# An antibody Fv against a bacterial HypC/HybG/HupF chaperone

The surface this antibody covers is made of short strands and loops, where acidic side chains lie alongside polar groups and hydrophobic ones. It belongs to a bacterial hydrogenase formation chaperone of the HypC/HybG/HupF family.

Target sequence: MCLAIPMKVIEVKEETAKVECEGIIRDVNIQFLKGVKKGDYLIIHAGIAIEKLDKKEAEKTLRIIKNEIYR

Starting Fv: VH: EVQLQQSGAELVKPGASVKLSCTASGFTITGLLIHWVKQRPEKGLEWIGRIRPRDGDTKYDPKFQDKATITADTSSNTAYLQLSSLTSEDTAVYYCAGQSKSNSVYWGQGTTLTVSS VL: DIQMTQSPASLSASVGETVTITCRASGNITYFLAWYQQKQGKSPQLLVYNANSLADGVPSRFSGSGSGTQYSLKINSLQPEDFGSYYCQHNVRYPQTFGGGTKLEIK

Folding the sequences together gives this model.
Amino acid sequence: MCLAIPMKVIEVKEETAKVECEGIIRDVNIQFLKGVKKGDYLIIHAGIAIEKLDKKEAEKTLRIIKNEIYR
Amino acid sequence: EVQLQQSGAELVKPGASVKLSCTASGFTITGLLIHWVKQRPEKGLEWIGRIRPRDGDTKYDPKFQDKATITADTSSNTAYLQLSSLTSEDTAVYYCAGQSKSNSVYWGQGTTLTVSS
Amino acid sequence: DIQMTQSPASLSASVGETVTITCRASGNITYFLAWYQQKQGKSPQLLVYNANSLADGVPSRFSGSGSGTQYSLKINSLQPEDFGSYYCQHNVRYPQTFGGGTKLEIK
């Protein structure tokens, strides 16, 4: 599961989005965030997107997590 | 603890406007979505709209788009519902509800609006 | 717009019985469904969010289920404090409509 891990937006609807991490796709509520677009990285808690991350920081975080898992 | 205190009951004449208030305590309203809900006597709940106070973004049910205006004043921690061109159909209890990022929902006590012809 | 059809509109039951209330959405709402309880003269209170997650302080005799367009609230072993009105609501898009409500009365 990608809880607390940055999840990438692959589709945006009015107040929901599909997000993806490691091939797992979830529907999340984006009502609290302004201007969510495809390609953004989000932090999700209990089905709600609570924060939009800087792309560079999100990608760095994902590389760190991948390295810890596959070491 | 988050609490939403709504303004007192209103008795108004048809054609007038009214502005109802909803003041949060225990939390800043910029961390919430503020929803407004109408409940007529012996009727169910009707969603009017919501505001995201941190940037002022609003959404409305089309049925209320020409009736209702939702605003917020973050400095007073208060959201407002203005209703215009009042008719007897606007007689109802109006609730505000604060939705948090943790899936909590806090309801005000409701404001009774009576439009008397 | 997504419309919520809630049934039954009213229900009489005795303390100790199990009841089920249903909501059908006119379009897929992907688990973005809440259940509210409203006791006479009081504000609504959240019971269930995201279809099957209980809100804080809600007794485990309440449970939500469903997917797609069909959702249910089940109340096991009814207690005197459970009588009142129940509403579903989706929040997948605007307007975030409520179901018509179910009035649960003591038999």

Every structure and binding outcome here comes from computer prediction, and none is measured in an assay. Residues are numbered sequentially along each chain, not by an antibody scheme. Each variant is compared with the parent, meaning the best design so far.

## Heavy-chain CDR3 and the target's glutamates

With aspartate in place of heavy-chain Ser100, how well does the antibody bind?

Prediction: Probably about as well as before. Both side chains only graze target Phe32 and Ile48, and the added charge finds no partner. Ser100 stays.

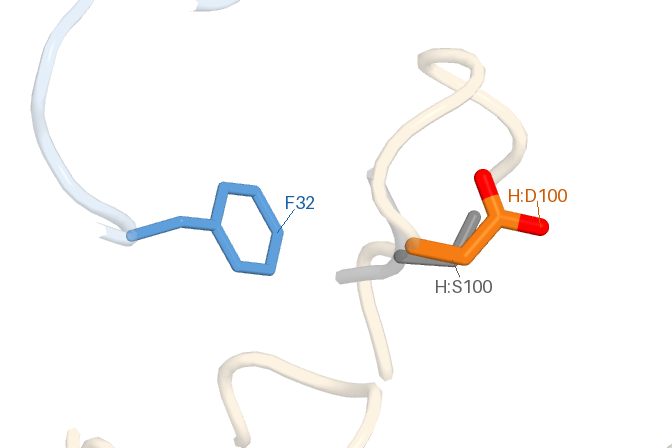
Aspartate in place of heavy-chain Ser100 near target Phe32, with the old side chain gray, the new one orange and the target blue. Dashes in these pictures mark polar contacts in a single prediction; the text counts only contacts that most of the models share.

True or false: lysine in place of heavy-chain Arg50, with arginine in place of light-chain Tyr94, would favor binding.

Prediction: True, by a large margin. Heavy-chain Lys50 keeps the salt bridge to target Glu15 and adds a hydrogen bond to Gln31. Light-chain Arg94 trades the tyrosine's packing and hydrogen bonds at target Glu14, Glu15 and Gln31 for a salt bridge to Glu14. Nearby, heavy-chain Gln99 replaces light-chain Gln96 as a partner of target Gln31, and the backbone of light-chain Asn91 bonds to target Asn29.

Extra positive charge plausibly suits the paired glutamates, though neither mutation can be credited alone. This variant becomes the parent.

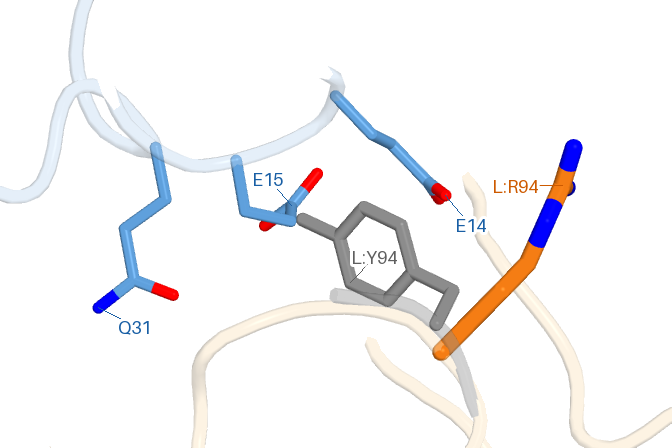
Arginine in place of light-chain Tyr94, with target Glu14, Glu15 and Gln31.

Does histidine in place of heavy-chain Ser100 improve recognition of the target?

Prediction: No; recognition is essentially unaffected. The ring merely brushes target Phe32, and the bond from light-chain Asn91 to target Asn29 disappears without evident cost. The parent is kept.

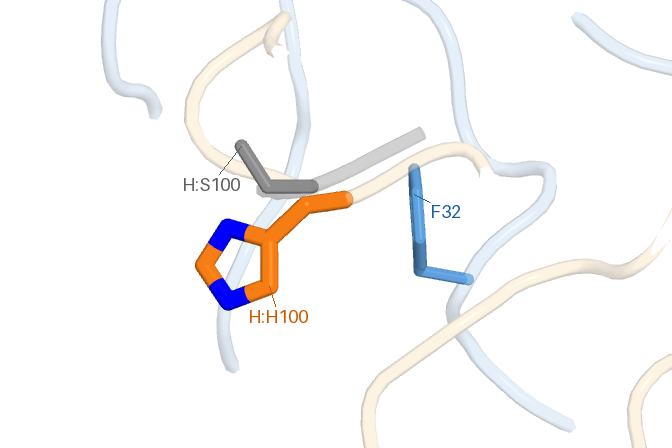
Histidine in place of heavy-chain Ser100, beside target Phe32.

Is arginine in place of heavy-chain Asn103 predicted to strengthen or weaken binding?

Prediction: It should weaken it greatly. Asparagine hydrogen-bonds to the backbone of target Ala46 and rests against Ile48. Arginine lies against both but loses the bond, suggesting that a long, charged side chain fits this nonpolar spot poorly. Asn103 stays.

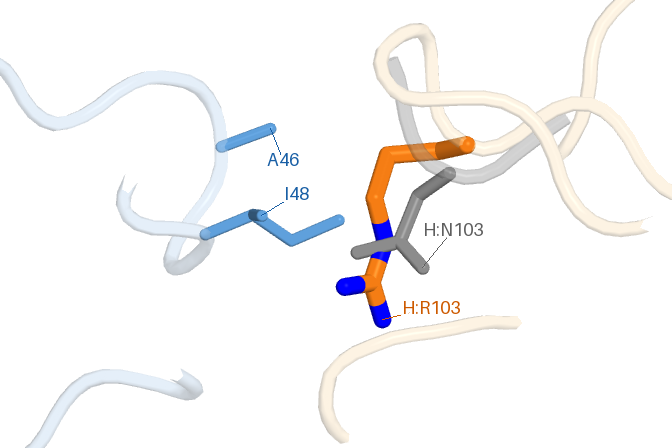
Arginine in place of heavy-chain Asn103, with target Ala46 and Ile48.

## Around target Asp27, Gln31 and Phe32

Tell me whether tryptophan in place of light-chain Tyr31 affects binding.

Prediction: It seems to: binding weakens. Tyrosine sits against target Asp27 and hydrogen-bonds to its backbone. Tryptophan hardly reaches that residue, so the bulkier ring apparently cannot reproduce the fit. Tyr31 stays.

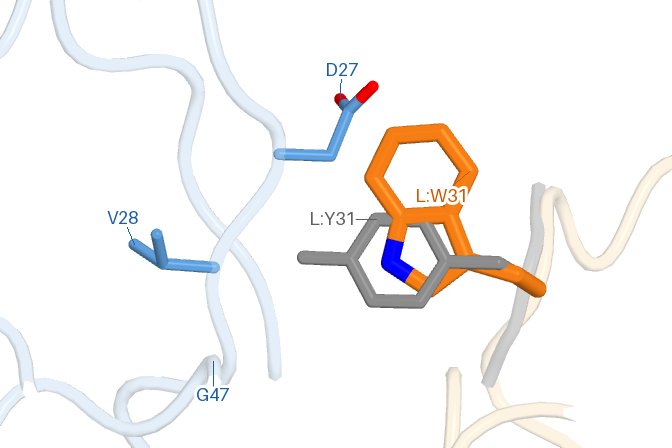
Tryptophan in place of light-chain Tyr31, with target Asp27, Val28 and Gly47.

Would lysine in place of heavy-chain Arg52, with isoleucine in place of light-chain Val92, be preferred for engaging the target?

Prediction: No, the parent binds better. Lysine preserves the hydrogen bond to the target's Gln31 backbone but gives up the packing on Phe32, for which arginine's flat guanidinium may be better shaped. Isoleucine, like valine, only skims target Glu15 and Thr16. The bonds from heavy-chain Gln99 and light-chain Asn91 also go. Either mutation could contribute, and neither is kept.

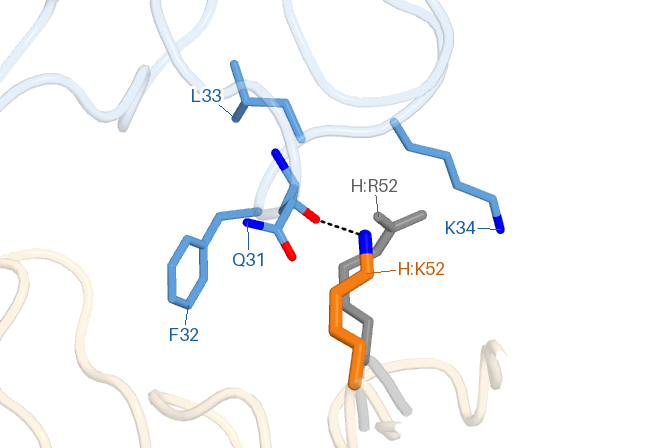
Lysine in place of heavy-chain Arg52, with target Gln31, Phe32, Leu33 and Lys34.

With aspartate in place of heavy-chain Ser100, now alongside heavy-chain Lys50 and light-chain Arg94, how well does the antibody bind?

Prediction: Probably better than before. Aspartate still only grazes target Phe32 and Ile48, but heavy-chain Ser102 gains a hydrogen bond to target His45. The effect may be indirect, through the shape of the loop. It also seems to depend on context, since the same mutation makes no difference in the starting design. This variant becomes the parent.

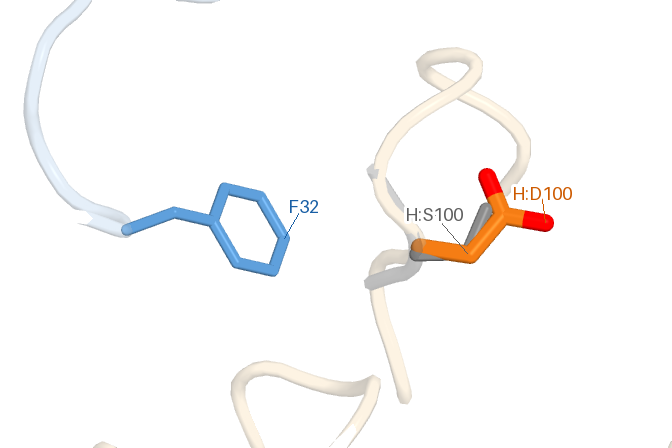
Aspartate in place of heavy-chain Ser100, near target Phe32.

True or false: isoleucine in place of heavy-chain Leu33, alanine in place of heavy-chain Gln99 and aspartate in place of light-chain Tyr31 would together favor binding.

Prediction: False; they would disfavor it. Isoleucine covers target Gln31 and Phe32 as leucine does, but alanine cannot keep the hydrogen bond to Gln31. The new aspartate loses hold of target Asp27, perhaps repelled by its like charge, and the bond to target His45 also lapses. The blame cannot be divided, and the parent stands.

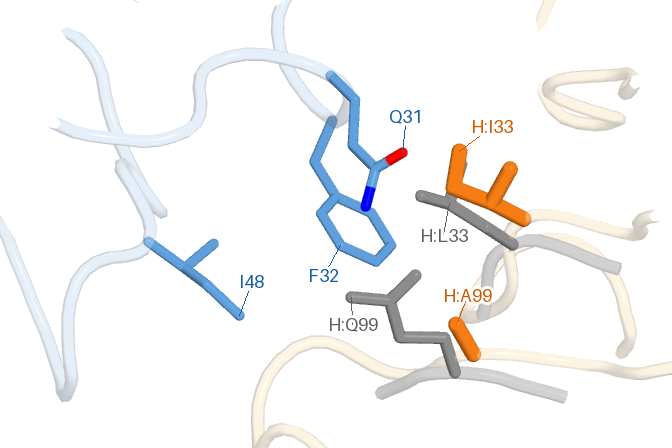
Isoleucine in place of heavy-chain Leu33 and alanine in place of heavy-chain Gln99, with target Gln31, Phe32 and Ile48.

## The target's His45–Ile48 turn and the neighboring surface

Does serine in place of heavy-chain Asn103 improve recognition?

Prediction: No, recognition worsens. Serine misses the backbone of target Ala46 and scarcely meets Ile48. Heavy-chain Ser102 also lets go of target His45, and a new backbone bond between light-chain Val92 and target Glu15 does not compensate. With both a longer and a shorter residue losing the Ala46 bond, asparagine's reach appears well matched, and it stays.

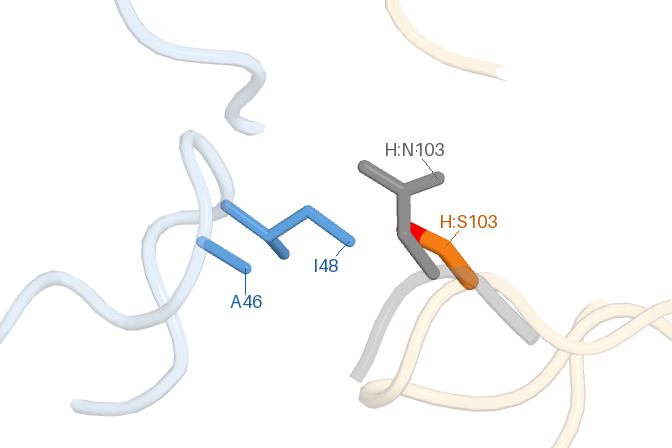
Serine in place of heavy-chain Asn103, with target Ala46 and Ile48.

Is arginine in place of heavy-chain Lys50, with methionine in place of light-chain Tyr31, predicted to strengthen or weaken binding?

Prediction: It should weaken it. Arginine makes the same links to target Glu15 and Gln31 as lysine, whereas methionine has no lasting contact with the target. Losing the tyrosine is a plausible cause, but the bonds from heavy-chain Gln99 and light-chain Asn91 also vanish, and the arginine may play a part. Neither mutation is kept.

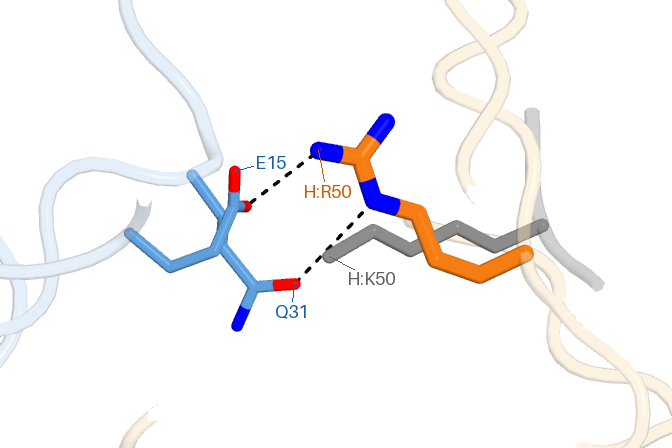
Arginine in place of heavy-chain Lys50, with target Glu15 and Gln31.

Tell me whether phenylalanine in place of heavy-chain Leu33, with glutamine in place of light-chain Tyr31, affects binding.

Prediction: It seems to: binding weakens sharply. Phenylalanine still lies on target Gln31 and Phe32, but heavy-chain Arg52 comes off Phe32, possibly crowded by the new ring. Glutamine fails to hold target Asp27. A new salt bridge from heavy-chain Asp55 to target Lys34 does not rescue the pair, and the parent remains.

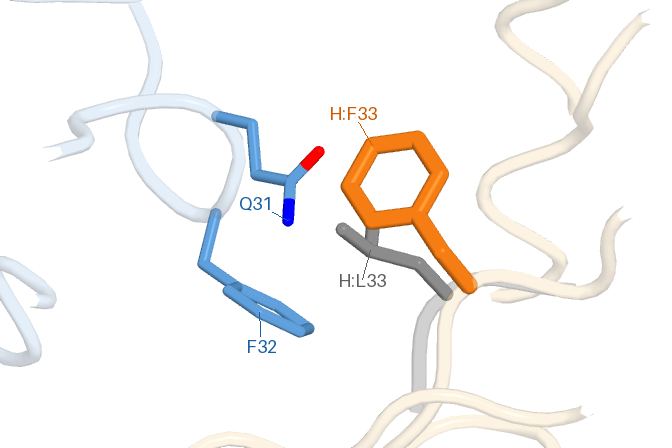
Phenylalanine in place of heavy-chain Leu33, with target Gln31 and Phe32.

Would a variant with threonine in place of heavy-chain Gly31, tryptophan in place of light-chain Phe32 and arginine in place of light-chain Tyr49 be preferred?

Prediction: No, the parent binds better. Light-chain Phe32 spans target Thr16, Asp27, Val28 and Asn29, while tryptophan leaves Thr16 and Asp27 and shifts toward Gly47. The framework arginine loses the tyrosine's faint touch on target Ala46, and threonine stays as peripheral as glycine. Heavy-chain Ser102 and Asn103 both lose their hydrogen bonds, suggesting that the combination unsettles the turn's contacts. None of the three is kept.

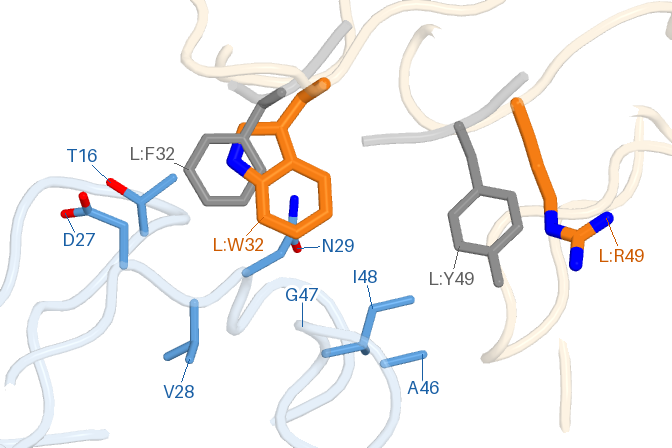
Tryptophan in place of light-chain Phe32 and arginine in place of light-chain Tyr49, with target Thr16, Asp27 to Asn29 and Ala46 to Ile48.

With isoleucine in place of heavy-chain Ser102, how well does the antibody bind?

Prediction: Probably less well than before. The serine hydroxyl hydrogen-bonds to target His45, while isoleucine has no polar side-chain group and makes only glancing contact. The lost bond likely explains the drop, and Ser102 stays.

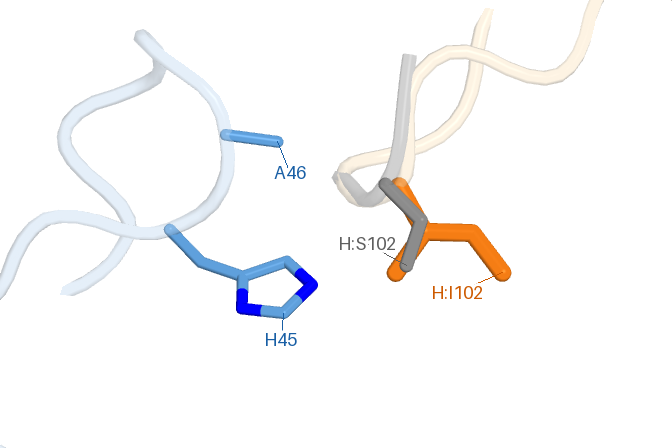
Isoleucine in place of heavy-chain Ser102, with target His45 and Ala46.

## The light-chain loops and heavy-chain CDR2

True or false: lysine in place of heavy-chain Arg54, threonine in place of light-chain Asn91 and histidine in place of light-chain Gln96 would together favor binding.

Prediction: True. Light-chain Gln96 only brushes target Gln31, but histidine hydrogen-bonds to Glu15. Light-chain Arg94 now packs against and forms salt bridges with both target glutamates. Threonine gives up the backbone bond to target Asn29, and heavy-chain position 54 stays clear of the target with either residue.

The fuller engagement of target Glu15 may outweigh the losses, which include the bond from heavy-chain Gln99 to target Gln31 and that from light-chain Tyr31 to target Asp27. All three mutations pass into the new parent, with their separate contributions unknown.

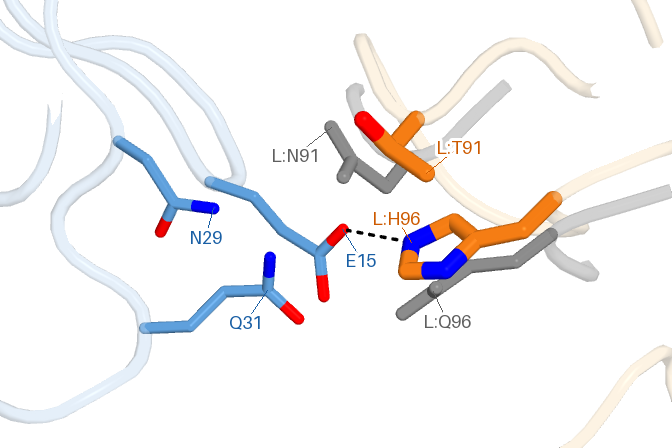
Threonine in place of light-chain Asn91 and histidine in place of light-chain Gln96, with target Glu15, Asn29 and Gln31.

Do tyrosine in place of heavy-chain Leu32, tyrosine in place of light-chain Phe32 and lysine in place of light-chain Arg93 improve recognition?

Prediction: No, recognition worsens greatly. Light-chain Tyr32 keeps the phenylalanine's packing and even adds hydrogen bonds to the target backbone at Asp27, Val28 and Asn29. The other two positions touch the target only faintly, before and after. These contacts do not explain the decline, and the parent is kept.

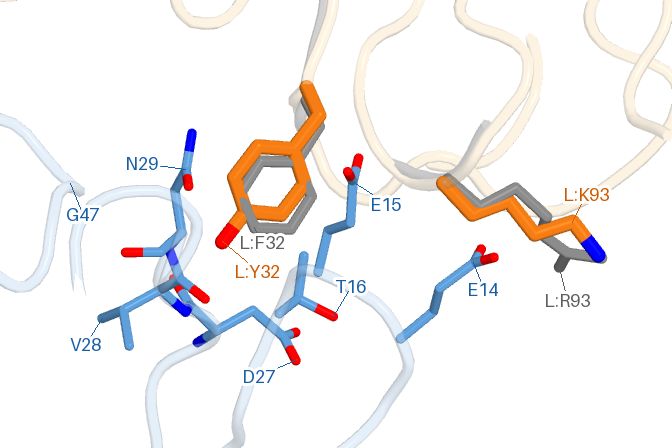
Tyrosine in place of light-chain Phe32 and lysine in place of light-chain Arg93, with target Glu14 to Thr16, Asp27 to Asn29 and Gly47.

Is glutamine in place of heavy-chain Arg52, with threonine in place of light-chain Phe32, predicted to strengthen or weaken binding?

Prediction: It should weaken it greatly. Glutamine bonds to target Lys34 and the Phe32 backbone, but loses arginine's bond to the Gln31 backbone and its packing on Phe32. Threonine retains only target Thr16 from the patch the ring covers. Heavy-chain Asp55 and Asp57 gain salt bridges to target Lys34, which apparently cannot make up for the lost packing. Neither mutation is kept.

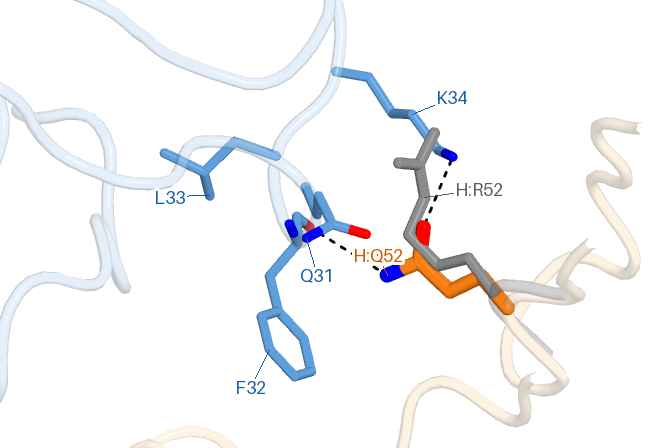
Glutamine in place of heavy-chain Arg52, with target Gln31, Phe32, Leu33 and Lys34.

## The whole interface

The best design carries heavy-chain Lys50, Lys54 and Asp100 with light-chain Thr91, Arg94 and His96. It is predicted to bind far better than the starting Fv, and its interface is modelled with confidence.

Final Fv: VH: EVQLQQSGAELVKPGASVKLSCTASGFTITGLLIHWVKQRPEKGLEWIGKIRPKDGDTKYDPKFQDKATITADTSSNTAYLQLSSLTSEDTAVYYCAGQDKSNSVYWGQGTTLTVSS VL: DIQMTQSPASLSASVGETVTITCRASGNITYFLAWYQQKQGKSPQLLVYNANSLADGVPSRFSGSGSGTQYSLKINSLQPEDFGSYYCQHTVRRPHTFGGGTKLEIK

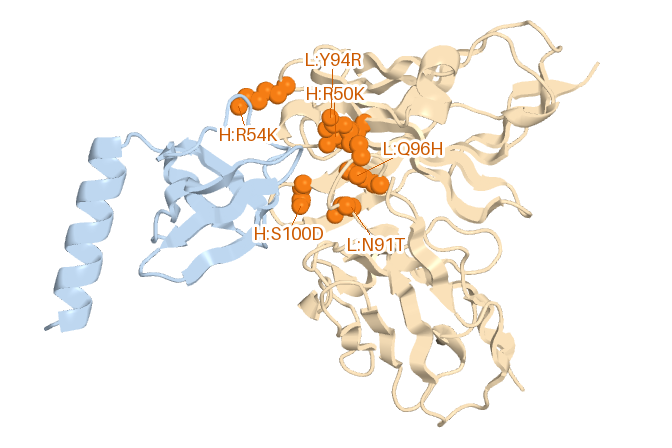
The final complex, with the target pale blue, the antibody pale orange and the side chains that differ from the start as orange spheres.

The predictions favor positive charges and hydrogen-bond donors facing target Glu14 and Glu15, supplied by heavy-chain Lys50 and light-chain Arg94 and His96. Around target Gln31 and Phe32, they favor heavy-chain Leu33 for packing and Arg52 for both packing and a backbone bond, while heavy-chain Lys101 lies against target Phe32 and Ile50.

At target His45 and Ala46, compact polar side chains are favored: heavy-chain Ser102 and Asn103, joined by light-chain Asn50. Aspartate at heavy-chain position 100 appears to help indirectly, depending on the background. Over target Thr16 and Asp27 to Asn29, the favored designs keep light-chain Phe32 and the neighboring Tyr31. Every variant replacing either is predicted to bind less well, though most carry other mutations too.

The predictions argue against changing the length of heavy-chain Asn103, making heavy-chain position 102 hydrophobic, or trading packing on target Phe32 for salt bridges to Lys34. Added hydrogen bonds alone are no guarantee of better predicted binding.